Mutating an antibody Fv against an N-acetyltransferase domain-containing protein

The target was an N-acetyltransferase domain-containing protein from Microbacteriaceae.

Target sequence: MLSAAGDLPSGTSDWYRSAKPPHLDLVAWNDGAIEGVVTGTFGFDYRDNPSFDSLELPTGPHAFLTRIYVTPTARRRGVGLDLLEAFADEALARRCAYVAGVVDQSSRHEEREKFFTNTGFVISDDHMIGARATEIIERITQLRR

Starting Fv, numbered sequentially along each chain: VH: QVQLTESGPGLVAPSQSLSITCTVSGFSDSSKRVHWVRQPPGKGLEWLVVIKKDGSTYYNSALKSRLSISKDNSKSQVFLKMNSLQTDDTAMYYCAREGFSLYWGQGTTLTVSS VL: DIELTQSPATLSVTPGDSVSLSCRASQSVQFFVHWYQQKSHESPRLLIKYLYYRASGIPSRFSGSGSGTDFTLSINSVETEDFGMYFCQQYNRRPFTFGGGTKLEIK

Predicted complex (target, then binder):
């Protein structure tokens, strides 16, 4: 089940409830347990930001994926794909055809990079990521067949 | 381990030109972006310019008329030139390379004095 | 140009204290804020990039928070090696300006 942070059950952590314009916080939730979260923003154009130079960004506006996290117990059950698809759908609804972001290079970075490349992202040498929202959705559909 | 080393003239008279070199050593991806930043004695940091992997550049607009940046990928070097030096250009000049862990050189001091 | 204002200019603390350093931007810089530490006679050292991400080798006592125009670097349980200057930088649009700095010093 996917919910905006403000729709979560009573007793949920305050950080899951913190939805600020132009922010979006979506939470994956099952049987009263939170299984993952995606956060990001919409409506900016990052072409003049050197962080994204190697990604060849199209004309904005762009979505920016700030965080995607899935609990260890929920991994490999498609929760990450559900969250990313919901984020990409929201990007399209907000006329952001392109999703940019950054990948954390701490532990398990290879697993995170594989998740993004499998879902249509290009990863730069500086670990910035980018993909068209429609391609993300298409790749997720293919992965679920 | 990646290291950046700046080299430059040290002391220059007013109205002359600065030419300083940033050399990147170690097993690094020399294609990453390189910035120049300066710090006047006892003061804060001022960003000057960046050169990107493809050779394109972004300059601090206040200094753009006096700055140029170029690189030689085969030697892993980035070159900063600044014309029409004034005494308030006296500063420590750093190069810094982007990556997940941003690397700064030791800096090279420029003194502009008659 | 986007101006970054850091406060306080100087913060005097005892080792073991927890502190927060403020950085305020004159217009939104979204998440494109970096934090640096500079000890006397040393080059700046990257602590936090893109608001949240600790650079390699940075202890977990350092963390970043904020959004848009208001940003905070937090240091839980300050250690003696933490004293020095701290700078924020916006990386949203050129020129990629720095704040004026906060000096963290022993009380």
């Amino acid at each position: 089940m996917l919910s905006a942070a403000g729709d979560l059950p009573s007793g949920t952590s305050d950080w899951y409830r913190s939805a600020k314009p132009p922010h979006l916080d979506l939470v994956a939730w099952n049987d009263g347990a939170i299984e993952g979260v995606v956060t990001g923003t919409f409506g900016f154009d990052y072409r003049d930001n050197p962080s994204f130079d190697s990604l060849e960004l199209p004309t904005g506006p762009h979505a920016f994926l700030t965080r995607i996290y899935v609990t260890p117990t929920a991994r490999r059950r498609g929760v990450g794909l559900d969250l990313l698809e919901a984020f990409a759908d929201e990007a399209l609804a907000r006329r952001c055809a392109y999703v940019a972001g950054v990948v954390d290079q701490s532990s398990r970075h290879e697993e995170r990079e594989k998740f993004f490349t499998n879902t249509g992202f290009v990863i730069s040498d500086d670990h910035m990521i980018g993909a068209r929202a429609t391609e993300i959705i298409e790749r997720i559909t293919q992965l679920r067949r | 381990q990646v290291q950046l080393t700046e080299s430059g003239p040290g002391l220059v008279a007013p109205s002359q030109s600065l030419s300083i070199t940033c050399t990147v050593s170690g097993f690094s991806d020399s294609s990453k972006r390189v910035h120049w930043v300066r710090q006047p004695p006892g003061k804060g940091l001022e960003w000057l310019v960046v050169i990107k992997k493809d050779g394109s550049t972004y300059y601090n607009s206040a200094l753009k008329s006096r700055l140029s940046i170029s690189k030689d990928n085969s030697k892993s070097q980035v070159f900063l030139k600044m014309n029409s030096l004034q005494t308030d250009d006296t500063a420590m000049y750093y190069c810094a390379r982007e990556g997940f862990s941003l690397y700064w050189g030791q800096g090279t001091t420029l003194t502009v004095s008659s | 140009d986007i101006e970054l204002t850091q406060s306080p200019a100087t913060l005097s603390v005892t080792p073991g204290d927890s502190v927060s350093l403020s950085c305020r931007a004159s217009q939104s810089v979204q998440f494109f804020v970096h934090w640096y530490q500079q000890k006397s006679h040393e080059s700046p050292r990257l602590l936090i990039k893109y608001l949240y991400y600790r650079a390699s080798g940075i202890p977990s006592r350092f963390s970043g928070s904020g959004s848009g125009t208001d940003f905070t670097l937090s240091i839980n349980s300050v250690e003696t090696e933490d004293f020095g200057m701290y700078f924020c930088q916006q990386y949203n649009r050129r020129p990629f300006t720095f704040g004026g700095g906060t000096k963290l010093e022993i009380k």

All structures and outcomes here were computed predictions, and none was tested in the lab.

The first mutant paired heavy-chain F100Y with light-chain R94Y; predicted binding was enhanced over the starting design. Light-chain R94 had made no lasting contact, whereas tyrosine rested against target P50, and aromatic rings stack well on proline. Heavy-chain Y100 kept the phenylalanine's contacts with target Q105 and H127. The proline contact was a plausible source of the gain, though neither mutation was tried alone. This mutant became the reference, the design to build on and beat.

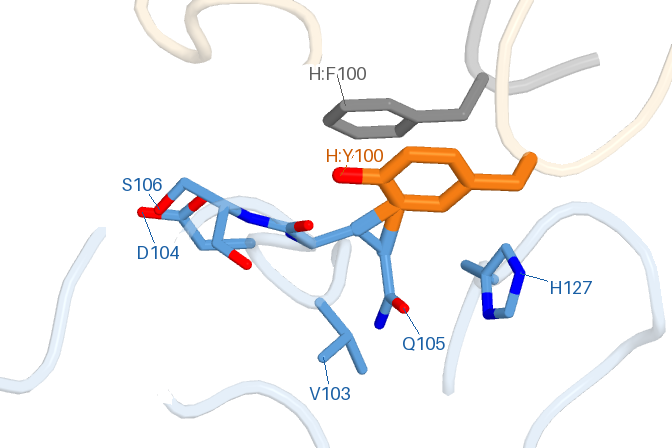
Heavy-chain F100Y near target Q105 and H127, with the old side chain gray, the new one orange and target residues blue. In every panel, a dashed line is a polar contact in that particular model; only those that persist from model to model count as bonds in the text.

Judged against the reference, the mutant with heavy-chain G99E and light-chain F32I had a looser predicted hold. Light-chain F32 had lain against target Y46, N49, S51 and F52, and the smaller isoleucine reached only S51 and F52. The glutamate merely grazed target H127, and it put negative charge at a position that had bordered target D125 and D126. Either change could have hurt.

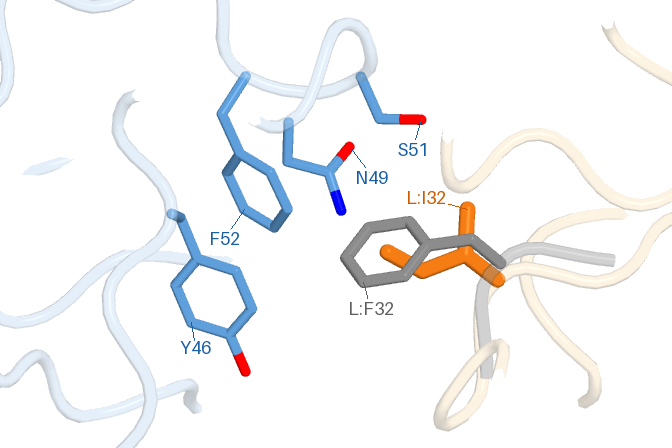
Light-chain F32I beside target Y46, N49, S51 and F52.

When heavy-chain G99K and light-chain Y52W were made, predicted recognition deteriorated sharply. Heavy-chain G99 had skimmed target D125 and D126, and light-chain Y52 had leaned on target T66. Both replacements added bulk, but the mutant could not be placed reliably on the target, leaving no new contacts to interpret.

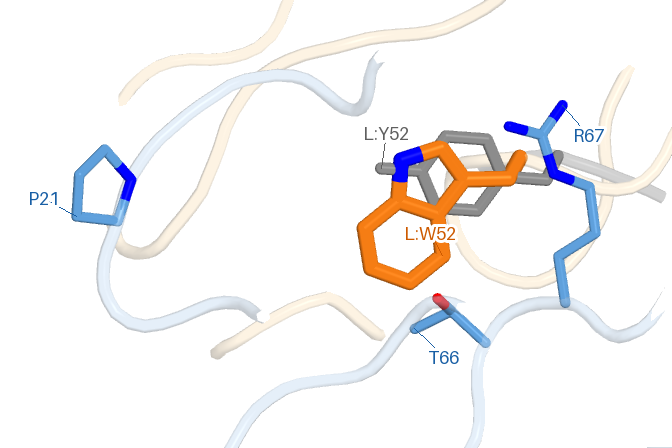
Light-chain Y52W with target P21, T66 and R67.

Introduced alone, heavy-chain G99N was a setback for predicted binding. Asparagine gave up the glycine's faint contact with target D125 and D126 and found no steady partner. So small a difference explained little. Perhaps the CDR-H3 loop needed glycine's small size or backbone freedom.

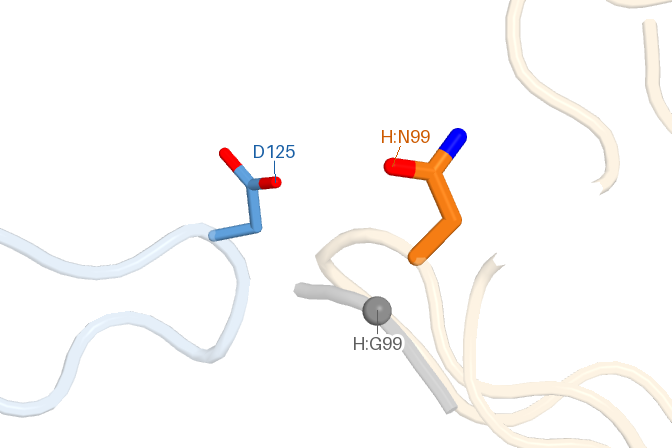
Heavy-chain G99N near target D125.

According to the model, light-chain F31L with Y53N likely had no effect on binding. Leucine met target F64, as phenylalanine had. Light-chain Y53 had hydrogen-bonded to the backbone of target T66 and covered target V102 and D104, while asparagine only brushed T66 and V102. Gains elsewhere, including a salt bridge from heavy-chain K53 to target D125, may have offset that loss. The reference stayed unchanged.

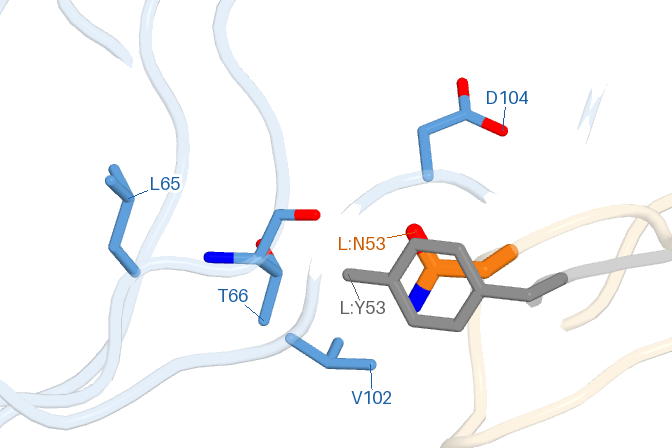
Light-chain Y53N with target T66, V102 and D104.

The next mutant carried light-chain Y52L and Y53H; modelled binding was enhanced. Leucine kept the tyrosine's contact with target T66 and also reached target R67. Histidine preserved the bond to the target T66 backbone and the packing against target V102 and D104, and it added a hydrogen bond to D104. A compact ring with polar nitrogens seemed well suited to that acidic neighbor. Both mutations entered the reference.

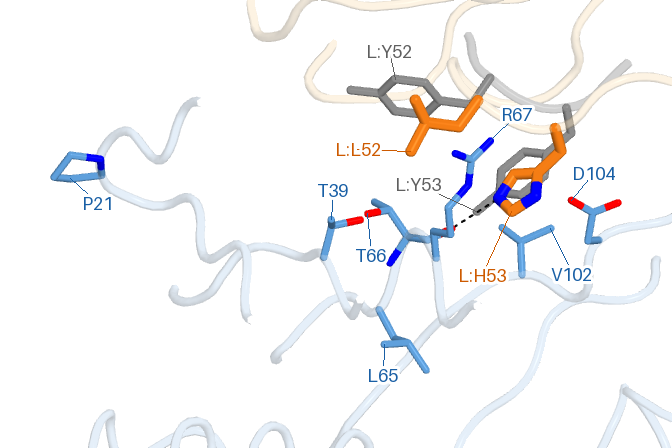
Light-chain Y52L and Y53H among target T66, R67, V102 and D104.

Against this new reference, the mutant with light-chain F32W and Y94T had a far looser computed hold. Tryptophan retained most of the phenylalanine's partners but lost target S51, and threonine lost the tyrosine's contact with target P50. The antibody shifted, breaking hydrogen bonds from light-chain Y91 and N92 to target S51 and N49, respectively. Enlarging one ring while removing another probably spoiled the fit around this target loop.

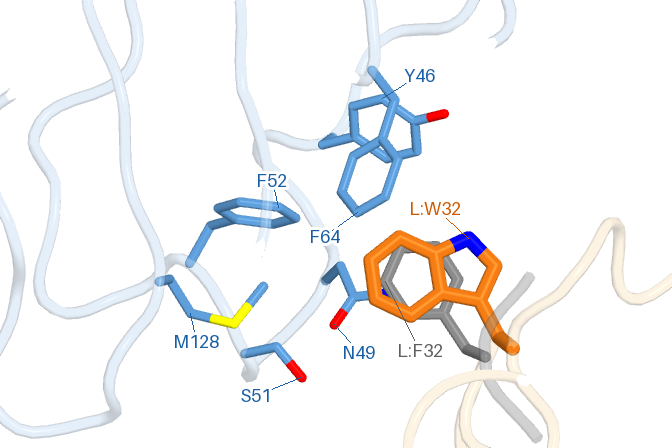
Light-chain F32W beside target Y46, N49, S51, F52 and F64.

With light-chain H53G and Y94F in place, recognition was predicted to deteriorate badly. Glycine removed the ring that had bonded to target T66 and D104, while phenylalanine dropped the hydroxyl from the tyrosine beside target P50. Losing the histidine was the more drastic change, but no dependable binding arrangement emerged, and the cause remained open.

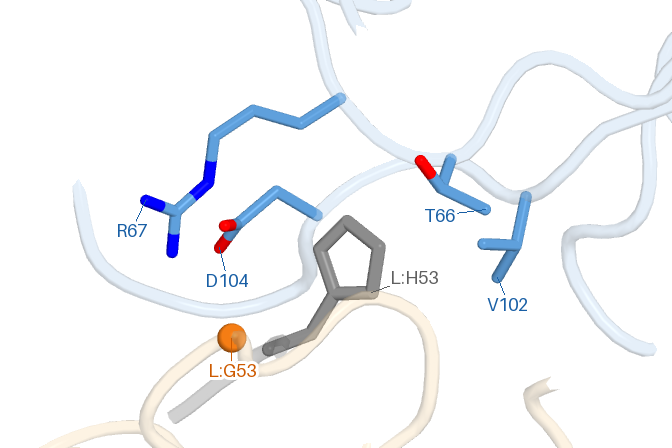
Light-chain H53G, laid onto the reference pose, with target T66, R67, V102 and D104.

On its own, light-chain F31V was an improvement for predicted binding. Phenylalanine had touched target H23, T41, F64 and T66, and valine kept only F64. However, light-chain L52 and S65 now met target S18, and light-chain H53 met target R67. The smaller side chain may have let the neighboring surface settle against the target. Leucine had brought no overall gain here, but it was larger and had come paired with another mutation. The valine joined the reference.

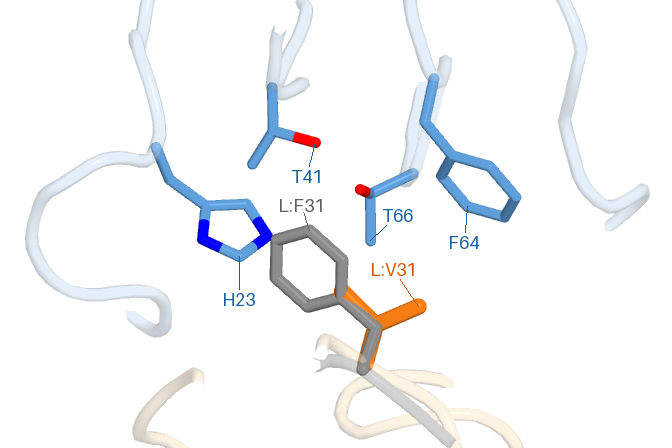
Light-chain F31V with target H23, T41, F64 and T66.

The model indicated that light-chain L52Y with Y91S likely diminished binding. Leucine had contacted target S18, T66 and R67, whereas the restored tyrosine held only T66, and light-chain S65 also left target S18. Light-chain position 91 only skimmed the loop around target S51 with either residue, so the clearer contact losses lay around light-chain position 52.

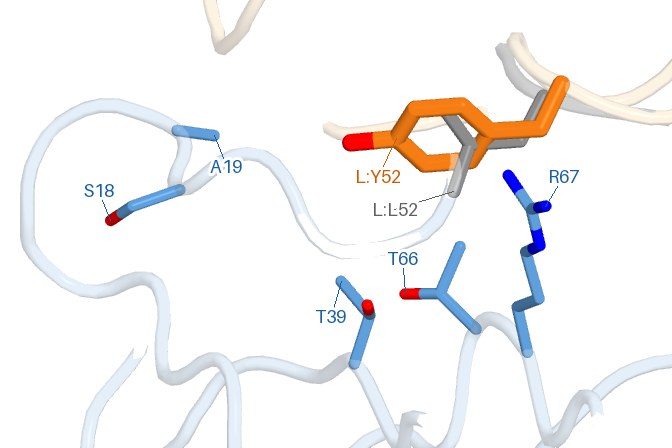
Light-chain L52Y near target S18, T66 and R67.

Another mutant combined heavy-chain G99N with light-chain L52Y; predicted binding was greatly diminished. Tyrosine again gave up target S18 and R67, and the backbone hydrogen bond between light-chain G66 and target S18 disappeared. Asparagine lost the glycine's glancing contact with target Q105 and H127. Having already hurt alone, it may have compounded a poorer light-chain fit.

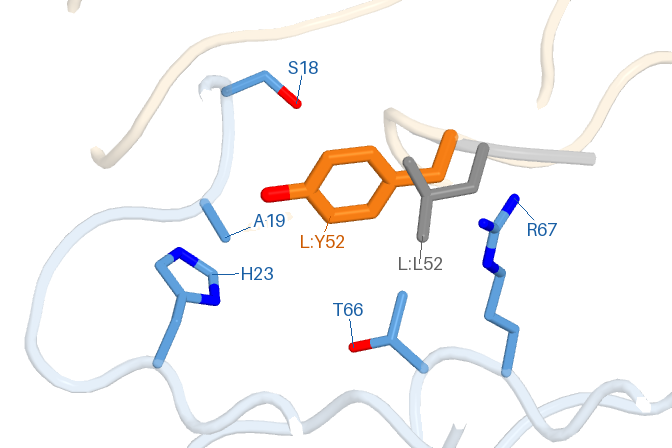
Light-chain L52Y with target S18, H23, T66 and R67.

Compared with the reference, heavy-chain G99N plus light-chain Y91S gave a much looser modelled hold. Both positions touched the target only lightly before and after, yet the antibody moved. Heavy-chain Y100 parted from target H109, and light-chain L52 and S65 from target S18. This suggested that residues with little direct contact could still position their neighbors.

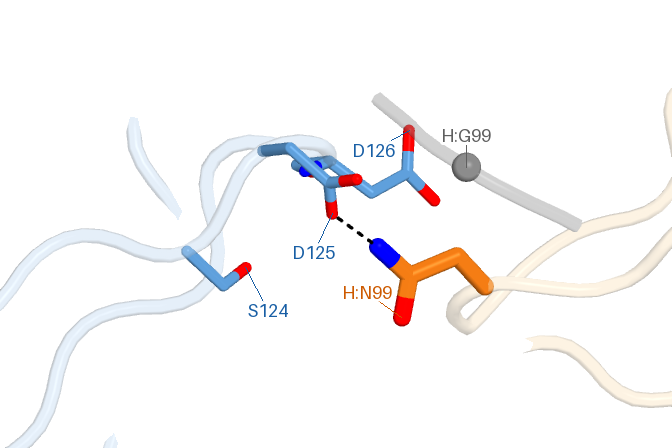
Heavy-chain G99N near target S124, D125 and D126, with the reference laid onto the mutant's pose.

Once heavy-chain K53N and light-chain S56K were made, computed recognition deteriorated. Neutral asparagine could not replace the heavy-chain lysine's salt bridge to target D125, although heavy-chain K32 picked one up. The new light-chain lysine merely traded a faint contact with target S106 for one with target Q105. Light-chain packing against target S18 and R67 also thinned, so charge may have been only part of the cause.

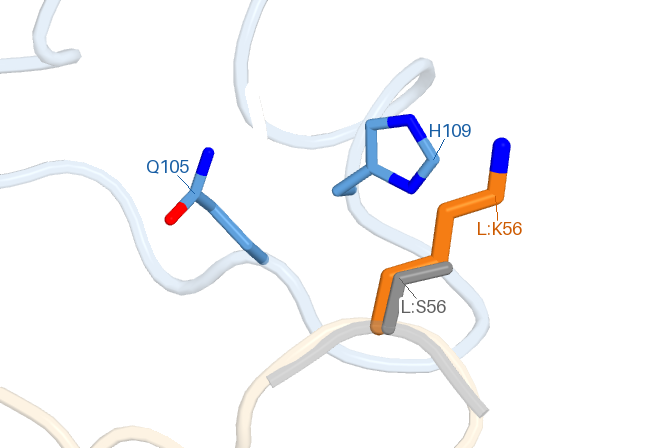
Light-chain S56K near target Q105 and H109, with the reference laid onto the mutant's pose.

Introduced together, heavy-chain K52L and light-chain L52Y were a setback for expected binding. The heavy-chain lysine had formed a salt bridge with target D53, which the uncharged leucine hardly reached. The light-chain tyrosine kept target T66 and R67 this time but again lacked target S18. Either loss could have contributed.

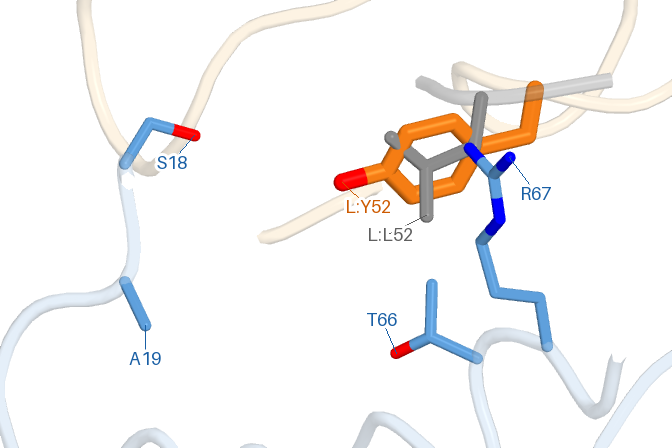
Light-chain L52Y beside target S18, A19, T66 and R67.

By the model's account, light-chain L52Y with F96Y likely diminished binding by a wide margin. The antibody shifted, and light-chain position 52 left target S18, T66 and R67 for target H23, T39, T41 and the G40 backbone. Light-chain F96 had sat against target P50, which tyrosine only brushed. There may have been no room for the added hydroxyl, though that mutation was never isolated.

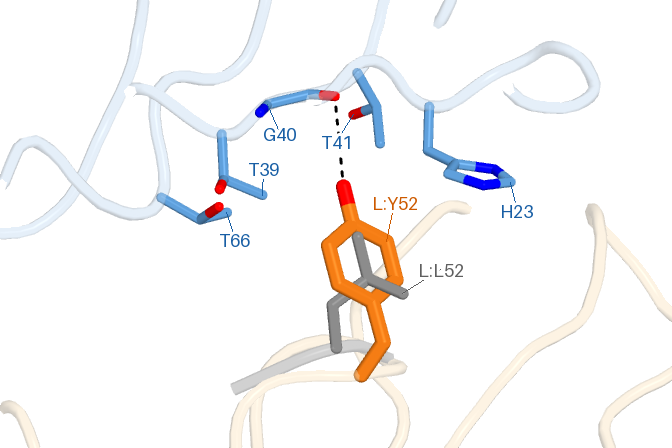
Light-chain L52Y with target H23, T39, G40 and T41, with the reference laid onto the mutant's pose.

The best design therefore carried heavy-chain F100Y and light-chain F31V, Y52L, Y53H and R94Y, and it was predicted to bind far better than the start.

Final Fv: VH: QVQLTESGPGLVAPSQSLSITCTVSGFSDSSKRVHWVRQPPGKGLEWLVVIKKDGSTYYNSALKSRLSISKDNSKSQVFLKMNSLQTDDTAMYYCAREGYSLYWGQGTTLTVSS VL: DIELTQSPATLSVTPGDSVSLSCRASQSVQVFVHWYQQKSHESPRLLIKYLLHRASGIPSRFSGSGSGTDFTLSINSVETEDFGMYFCQQYNRYPFTFGGGTKLEIK

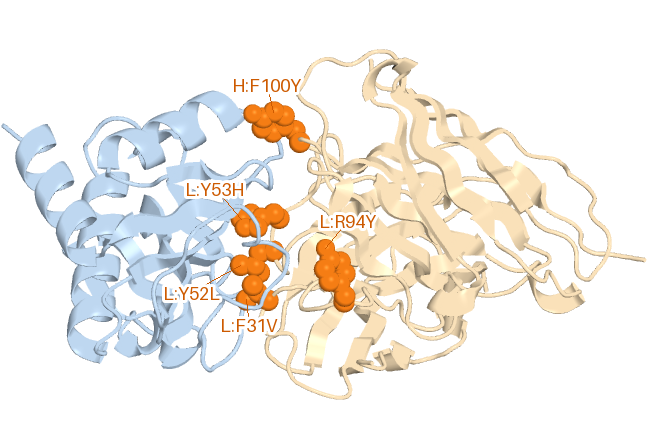
The whole final complex, with the target pale blue, the binder pale orange and the side chains that differ from the start as orange spheres.

On the heavy chain, the predictions favored positive charge facing the target's acidic loops. Heavy-chain R33, K52 and K53 supplied salt bridges to the patch formed by target D53, D125 and D126, and both mutants that removed one of those lysines fared worse. Heavy-chain Y100 lay against target H109 and H127 and hydrogen-bonded to target E113. Beside it, heavy-chain position 99 did best as glycine, ahead of mutants carrying acidic, basic or neutral replacements.

On the light chain, they favored aromatic rings around the target loop from Y46 to F52, with light-chain F32 along the loop and light-chain Y94 and F96 on target P50. Near the target's strands they preferred more compact light-chain residues: valine at 31 against target F64, leucine at 52 between target S18, T66 and R67, and histidine at 53 bonding to the target T66 backbone. They disfavored resizing light-chain F32, restoring light-chain Y52, reducing light-chain H53 to glycine, and the replacements tried for light-chain Y91, Y94 and F96, although all of those warnings came from paired mutations.